# Designing a nanobody against maltose acetyltransferase

The target is maltose acetyltransferase from Corynebacterium, possibly just one domain of it.

Target sequence: MIASAGWEIAHPIVVGKQAWLGAGVIVLPGVTIGERAVIGAGSVVTHDIPDDTIAYGNPARVIRTANPHTTYEL

Starting nanobody, numbered sequentially along the chain: QVQLQESGGGLVQAGGSLTLSCAVSGLTYTIKAMGWFRQAPGKEREFVAAINWKDGSTYYTDSVKGRFTISRDNAKNTVFLQMNSLKPEDTAVYYCAASLLSLDKVLYDERKYHYWGQGTQVTVSS

Folding the sequences together gives this model.
């Protein structure tokens, strides 16, 4: 969503390298999704998601730390 | 939680040097970057320097480039700001901050730092 009532204030969305967003994810203005973060399908991301974490839900919450050396079951 | 405590501030003459330290405790493995910010009386807090926790890349605001150096020790419990060639304009309260994000293009923005120290005063006399 780019349009807002307060368009005088810039609120960029930033997505880190190797982040993975499931289908149907909504990201609010001003949110940064960290590097290698995983966002579950259908999530609504209202706050920054740290690097190397897995988040899901509406609002999305971190459910665990992603291990950069192993494959996680999602 | 990550907890941060600054030390090393004080009074120094212009042209002098000072080293600030930031003790880091708690869930330190969650930290992806560290930064220093400063706030002079009556001014907004401003970015000074940042270090990427994983690869050690460093970033500086223009007014301190070549004079200040951010670093961390091998034990990863302490972050430093070496301040050389100090000027009266460097007078401020200096804050250590930690981010759960490593992206360099967001590290200038204080809103992207999730844990903050309480600050240490640096006063540079002419």
């Amino acid at each position: 969503m780019i349009a807002s009532a307060g368009w005088e204030i810039a609120h960029p969305i930033v997505v880190g390298k190797q982040a993975w967003l499931g289908a149907g994810v909504i990201v609010l203005p001003g949110v940064t999704i960290g590097e290698r973060a995983v966002i579950g399908a259908g999530s609504v991301v209202t706050h920054d998601i740290p690097d190397d974490t897995i988040a899901y839900g509406n609002p999305a919450r971190v459910i665990r730390t992603a291990n950069p050396h192993t494959t996680y079951e999602l | 939680q990550v907890q941060l405590q600054e030390s090393g501030g004080g009074l120094v003459q212009a042209g002098g040097s000072l080293t600030l330290s930031c003790a880091v405790s708690g869930l330190t493995y969650t930290i992806k970057a560290m930064g220093w910010f400063r706030q002079a009386p009556g001014k907004e807090r401003e970015f000074v320097a940042a270090i990427n926790w994983k690869d050690g890349s460093t970033y500086y605001t223009d007014s301190v480039k070549g004079r200040f150096t951010i670093s961390r020790d091998n034990a990863k419990n302490t972050v430093f700001l070496q301040m050389n060639s100090l000027k009266p304009e460097d007078t401020a309260v200096y804050y250590c901050a930690a981010s759960l994000l490593s992206l360099d293009k967001v590290l200038y923005d204080e809103r992207k730092y999730h844990y903050w120290g309480q600050g240490t005063q640096v006063t540079v006399s002419s």

All structures and outcomes here come from comparing computed models of the complex, not from measurements.

## The middle of CDR3

Q: The binder's L101 rests against the target's T32 and D48. With L101V, is the modelled complex more or less stable?

A: Less stable. Valine keeps T32 but loses D48, and the binder's S102 loses its hydrogen bond to the target's E35. New contacts from the binder's K112 and H114 do not compensate. Valine is probably too short here.

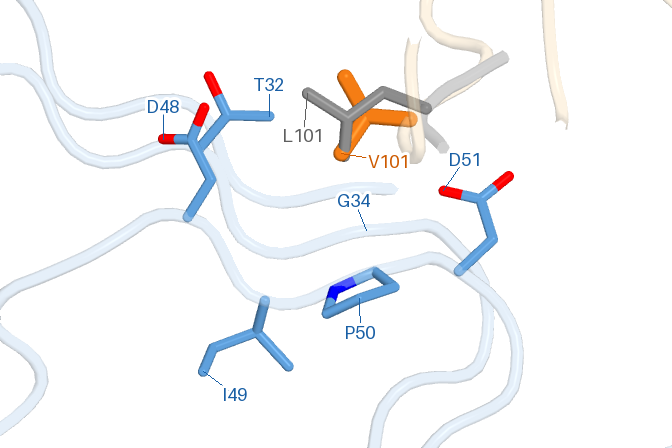
L101V near T32 and D48, with the old side chain gray, the new one orange and target residues blue. In every panel, a dashed line is a polar contact in that particular model; the description keeps to bonds found in a majority of the models.

Q: Should L101F, which puts a ring in that leucine's place, be considered a gain-of-binding variant?

A: No, it loses much predicted binding. Phenylalanine keeps the old partners and adds the target's G34, I49 and P50. The contacts alone don't explain the loss, though a rigid ring may fit poorly.

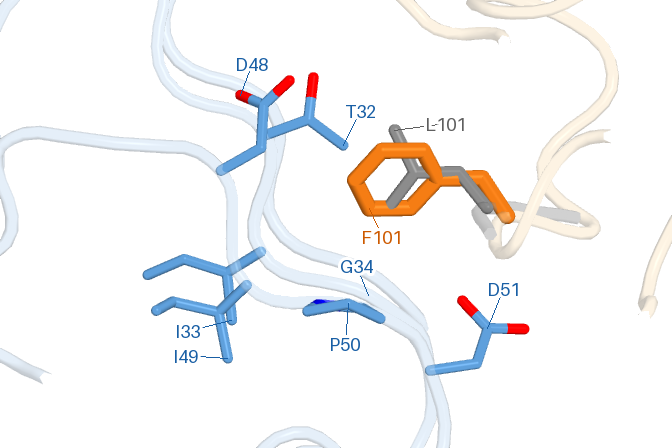
L101F with the target's T32, G34, D48, I49 and P50.

Q: The binder's K32 touches the target's D51 and forms a salt bridge with D52, while its S102 hydrogen-bonds to E35 and D51. Is K32N with S102R a downgrade from the running best?

A: Yes, a large predicted downgrade, with no reliable placement of the binder. Losing a charge and a small hydrogen-bonding side chain could each matter.

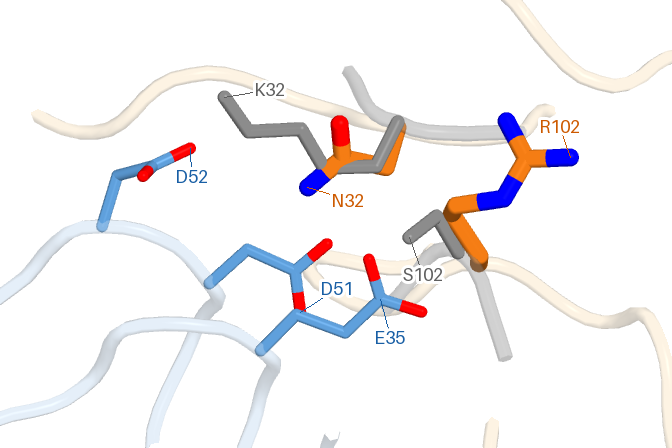
K32N and S102R with the target's E35, D51 and D52.

Q: The binder's L101 meets the target's T32 and D48, and its L103 lies against G16 and E35. Tighter or looser binding after L101S with L103F?

A: Much looser, by prediction, and the binder's position becomes uncertain. One leucine turns small and polar while the other turns bulky, so either may be responsible.

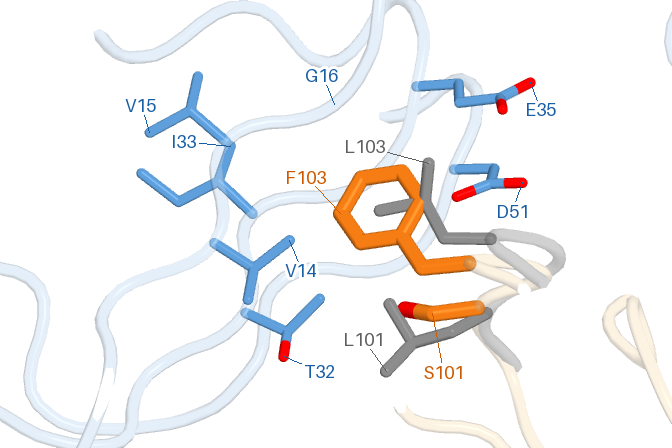
L101S and L103F near the target's G16, T32 and E35.

Q: If S102R alone replaces the serine bonded to the target's E35 and D51, is the modelled complex more or less stable?

A: Far less stable. Arginine touches E35 and keeps the backbone bond to D51, but makes no salt bridge. The binder shifts, its L103 and K105 lose their packing, and its D104 nears the like-charged E35. Arginine seems too large, despite its suitable charge.

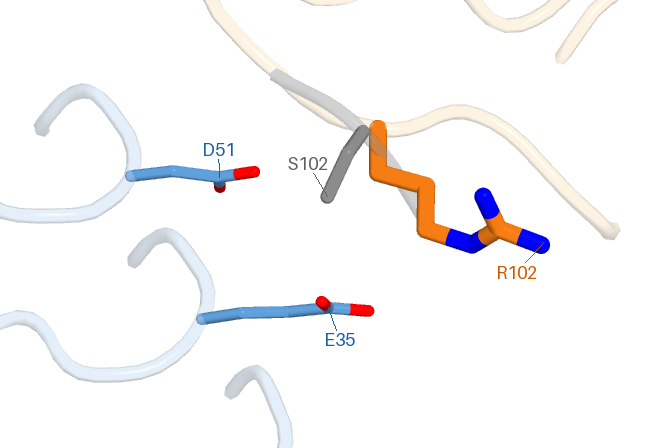
S102R with the target's E35 and D51.

## Around the target's D48, P50 and D51

Q: The binder's L100 sits on the target's P50 and bonds to D51 backbone to backbone, while its V106 rests on V14. Is L100W with V106I a gain-of-binding variant?

A: No, predicted binding falls. Tryptophan keeps the old contacts and adds the target's D48 and I49, but isoleucine only grazes V14 and T32. Either enlargement might spoil the fit.

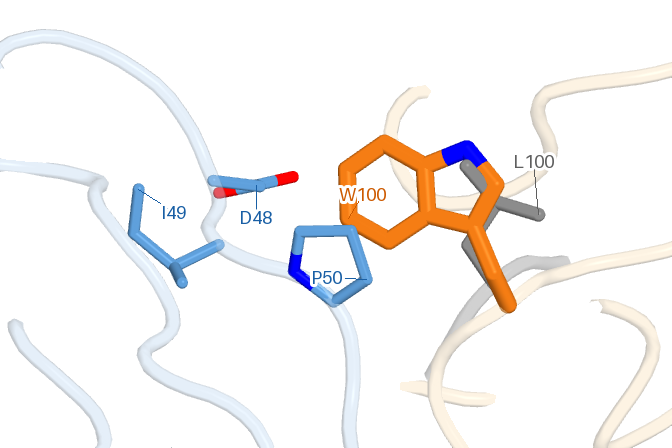
L100W with the target's D48, I49 and P50.

Q: The binder's K112 hydrogen-bonds to the target's T32 and G30 backbone, and forms a salt bridge with D48. Is K112Y a downgrade?

A: Yes, a severe predicted downgrade, leaving no trustworthy docked structure. Tyrosine cannot form the salt bridge, and its ring is unlikely to reproduce lysine's hydrogen-bond geometry.

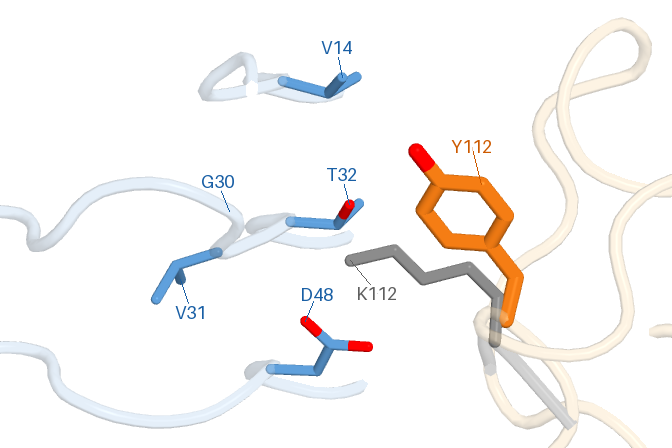
K112Y with the target's G30, T32 and D48.

Q: Tighter or looser binding after S102L removes the hydroxyl that bonds to the target's E35 and D51?

A: Looser, the model predicts. Leucine keeps only the backbone bond to D51. As with arginine, the binder's L103 and K105 lose their packing, while its Y29 finds the target's T53 and V62. Both mutations suggest that a small hydrogen-bond donor helps seat this loop.

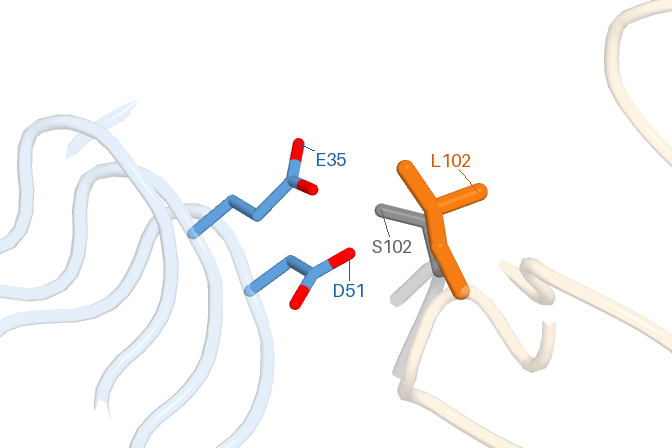
S102L with the target's E35 and D51.

Q: The binder's K32 engages the target's D51 and D52, and its L100 meets P50 and D51. With K32G and L100V, is the modelled complex more or less stable?

A: Less stable. Valine preserves leucine's contacts, but glycine makes no lasting contact, and the binder's S102 lets go of the target's E35. Extra packing by the binder's Y29 does not make up the difference. The missing salt bridge is a plausible cause, though it is not isolated.

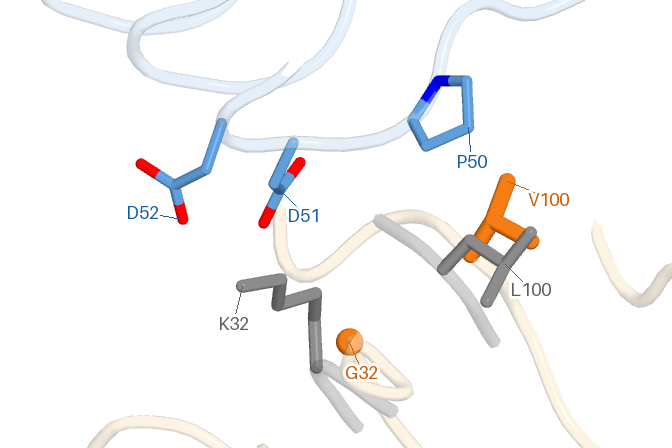
K32G and L100V with the target's P50, D51 and D52.

Q: The binder's L100 covers the target's P50, while its R111 only brushes H11 and D48. Is L100I with R111S a gain-of-binding variant?

A: No, predicted binding drops sharply, and no dependable binding arrangement emerges. The old contacts don't explain so large a loss, and either mutation could contribute.

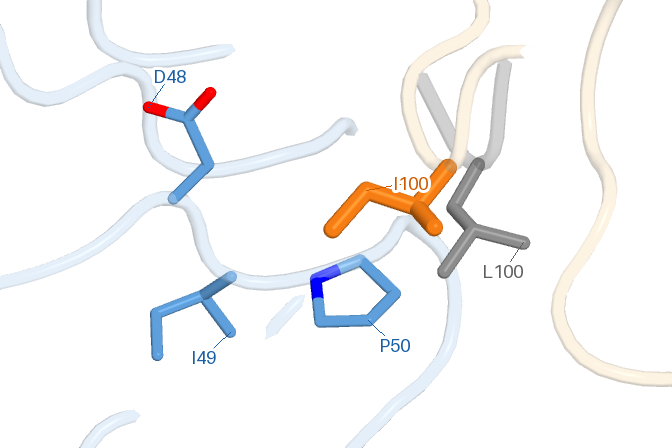
L100I with the target's D48, I49 and P50.

## The target's V14, G16 and T32

Q: The binder's L103 lies on the target's G16 and E35. Is L103P a downgrade from the running best, still the starting design?

A: Yes, a predicted downgrade. Proline makes no steady contact, the binder shifts, and its V106 leaves the target's V14. Proline's constrained backbone may reshape the loop.

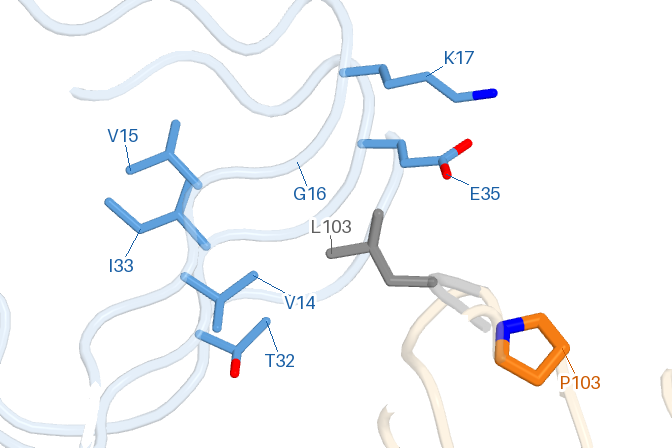
L103P with the target's V14, G16 and E35.

Q: Tighter or looser binding after L103V, at that same leucine, together with H114F, at a histidine that hardly reaches the target's D48?

A: Tighter, by prediction, so both mutations are carried forward. Valine rests on the target's T32, as the binder's K112 now does too, while phenylalanine skims D48 and P50. Better nonpolar packing may help, but the credit cannot be divided between the mutations.

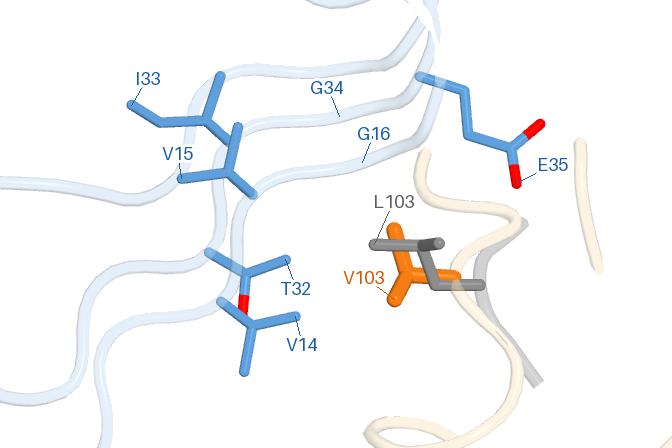
L103V with the target's G16, T32 and E35.

Q: In the new running best, K112 bonds to the target's G30, T32 and D48, and packs against the latter two. With K112R, is the modelled complex more or less stable?

A: Far less stable. Arginine keeps the G30 bond and the D48 salt bridge but loses T32, as does the binder's V106. Together with the tyrosine result, this suggests that the site needs lysine's compact charged tip, and that charge alone is insufficient.

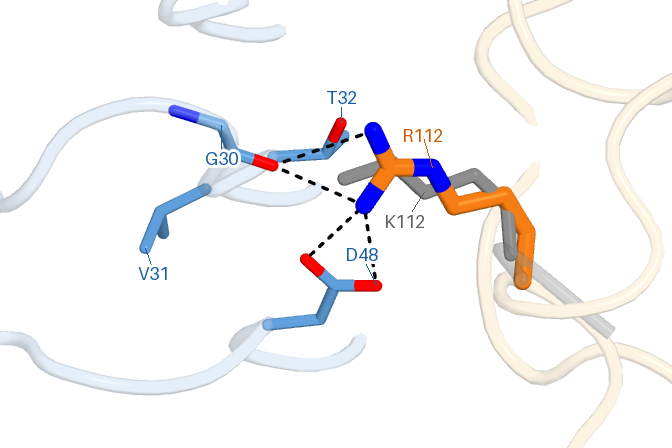
K112R with the target's G30, T32 and D48.

Q: The binder's V103 touches the target's T32. Is V103I a gain-of-binding variant?

A: Yes, it gains predicted binding and becomes the running best. Isoleucine trades T32 for the target's V14, G16 and E35, and the binder's F114 settles onto P50, although its V106 leaves T32. The extra carbon probably lets position 103 cover this patch more fully.

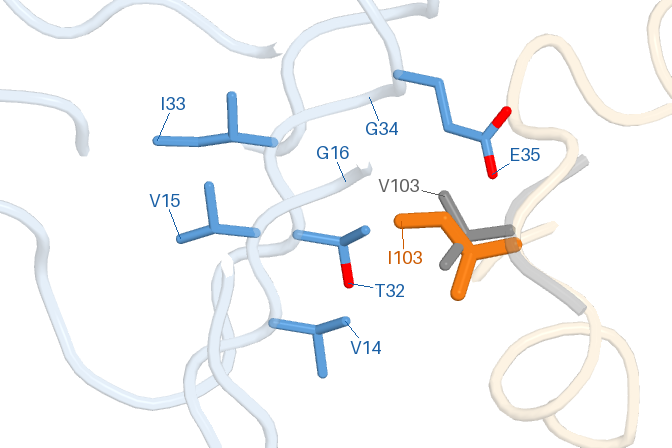
V103I with the target's V14, G16, T32 and E35.

Q: The binder's L100 meets the target's P50 and D51, and its I103 covers V14, G16 and E35. Is L100I with I103L a downgrade?

A: Yes, a steep predicted downgrade, with the binder's placement unresolved. The starting design docks with leucine at 103, and L100I appears in an earlier unresolved complex, so suspicion falls on L100I. It is not tested alone, however.

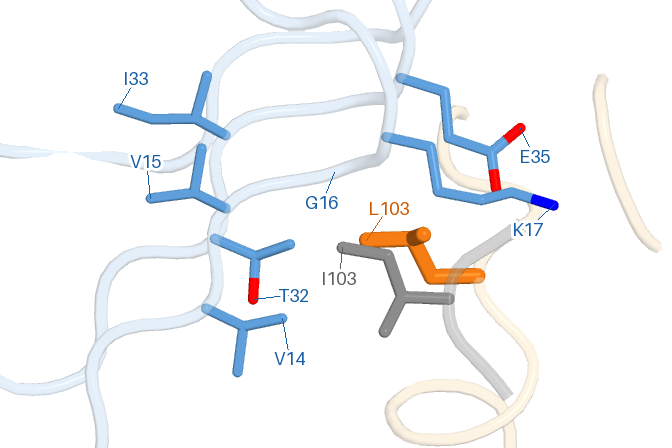
I103L with the target's V14, G16 and E35.

## The target's P50 patch and the binder's CDR1

Q: The binder's L101 now touches the target's T32, D48 and P50, and its K105 rests on V14. Tighter or looser binding after L101F with K105R?

A: Much looser in the prediction. Phenylalanine again adds the target's G34 and I49, while arginine scarcely reaches V14. L101F alone causes a large predicted loss in the starting design, so it may suffice here, leaving the effect of K105R unclear.

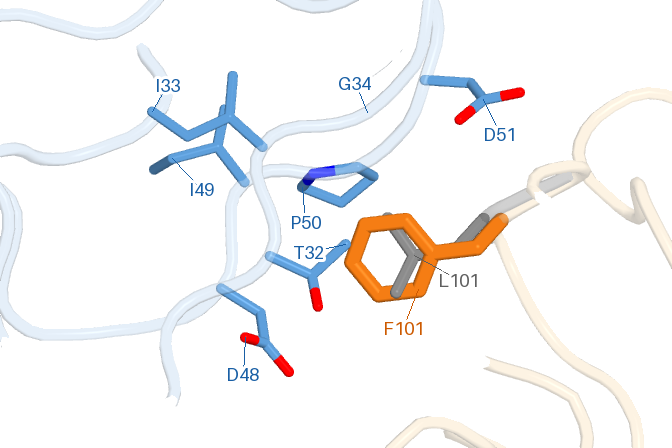
L101F with the target's T32, G34, D48, I49 and P50.

Q: The binder's L100 and F114 both lie against the target's P50. With L100G and F114H, is the modelled complex more or less stable?

A: Less stable. Glycine keeps the backbone bond to the target's D51, and histidine hydrogen-bonds to D48, but neither covers P50. The binder shifts: its K105 gains a salt bridge with the target's E35, but its S102 loses E35 and its I103 leaves V14 and G16. Nonpolar cover on P50 may help hold the loop in place.

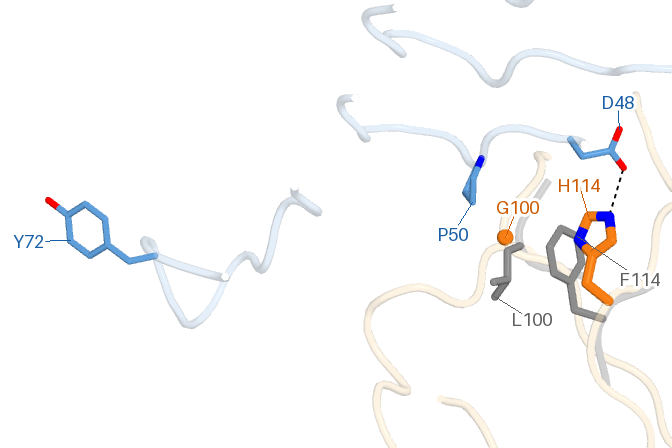
L100G and F114H with the target's D48, P50 and Y72.

Q: The binder's Y29, in CDR1, leans on the target's H69 and T70. Is Y29V a gain-of-binding variant?

A: No, predicted binding is about neutral, and tyrosine stays. Valine has no persistent target contact, suggesting that the ring's packing adds little.

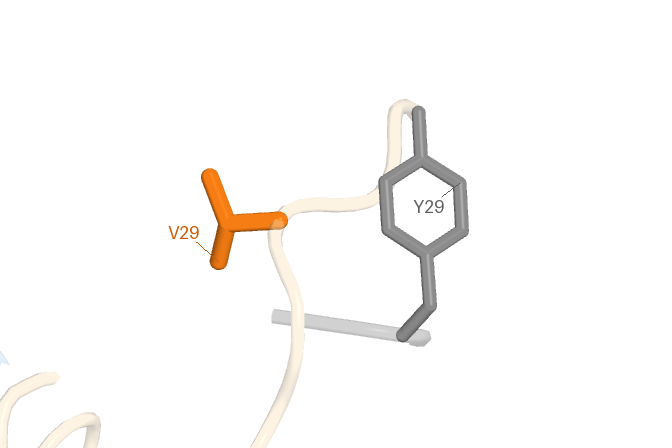
Y29V, with the old binder laid onto the new pose and no target residue close enough to draw.

## What the target wants

The best design overall carries L103I and H114F. It is predicted to bind far better than the starting nanobody, and its interface is modelled with confidence.

Final sequence: QVQLQESGGGLVQAGGSLTLSCAVSGLTYTIKAMGWFRQAPGKEREFVAAINWKDGSTYYTDSVKGRFTISRDNAKNTVFLQMNSLKPEDTAVYYCAASLLSIDKVLYDERKYFYWGQGTQVTVSS

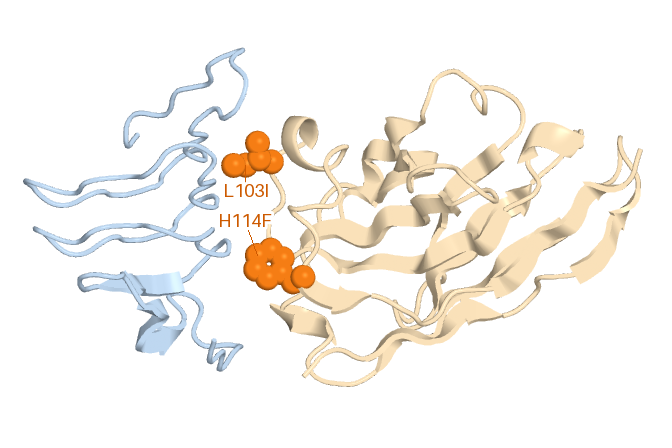
The final complex, with the target pale blue, the binder pale orange and side chains that differ from the start as orange spheres.

The predictions favor an interface carried by CDR3, with specific polar anchors. These are lysine at binder position 112, for the target's G30, T32 and D48, and serine at 102, for E35 and D51. The binder's K32 salt bridge to the target's D52 also seems worth keeping, though K32 is only changed alongside other residues.

Around these anchors, the predictions favor fitted nonpolar side chains: leucine at 101 against the target's T32, D48 and P50, and isoleucine at 103 over V14, G16 and E35. Paired mutations give less direct support for L100 and F114 on the target's P50, and for K105 and V106 on its V14. Position 29 appears tolerant.

The predictions argue against valine or phenylalanine at 101, larger side chains at 102, proline at 103, arginine or tyrosine at 112, and probably isoleucine at 100. On this surface, touching more of the target or keeping the same charge does not ensure better predicted binding.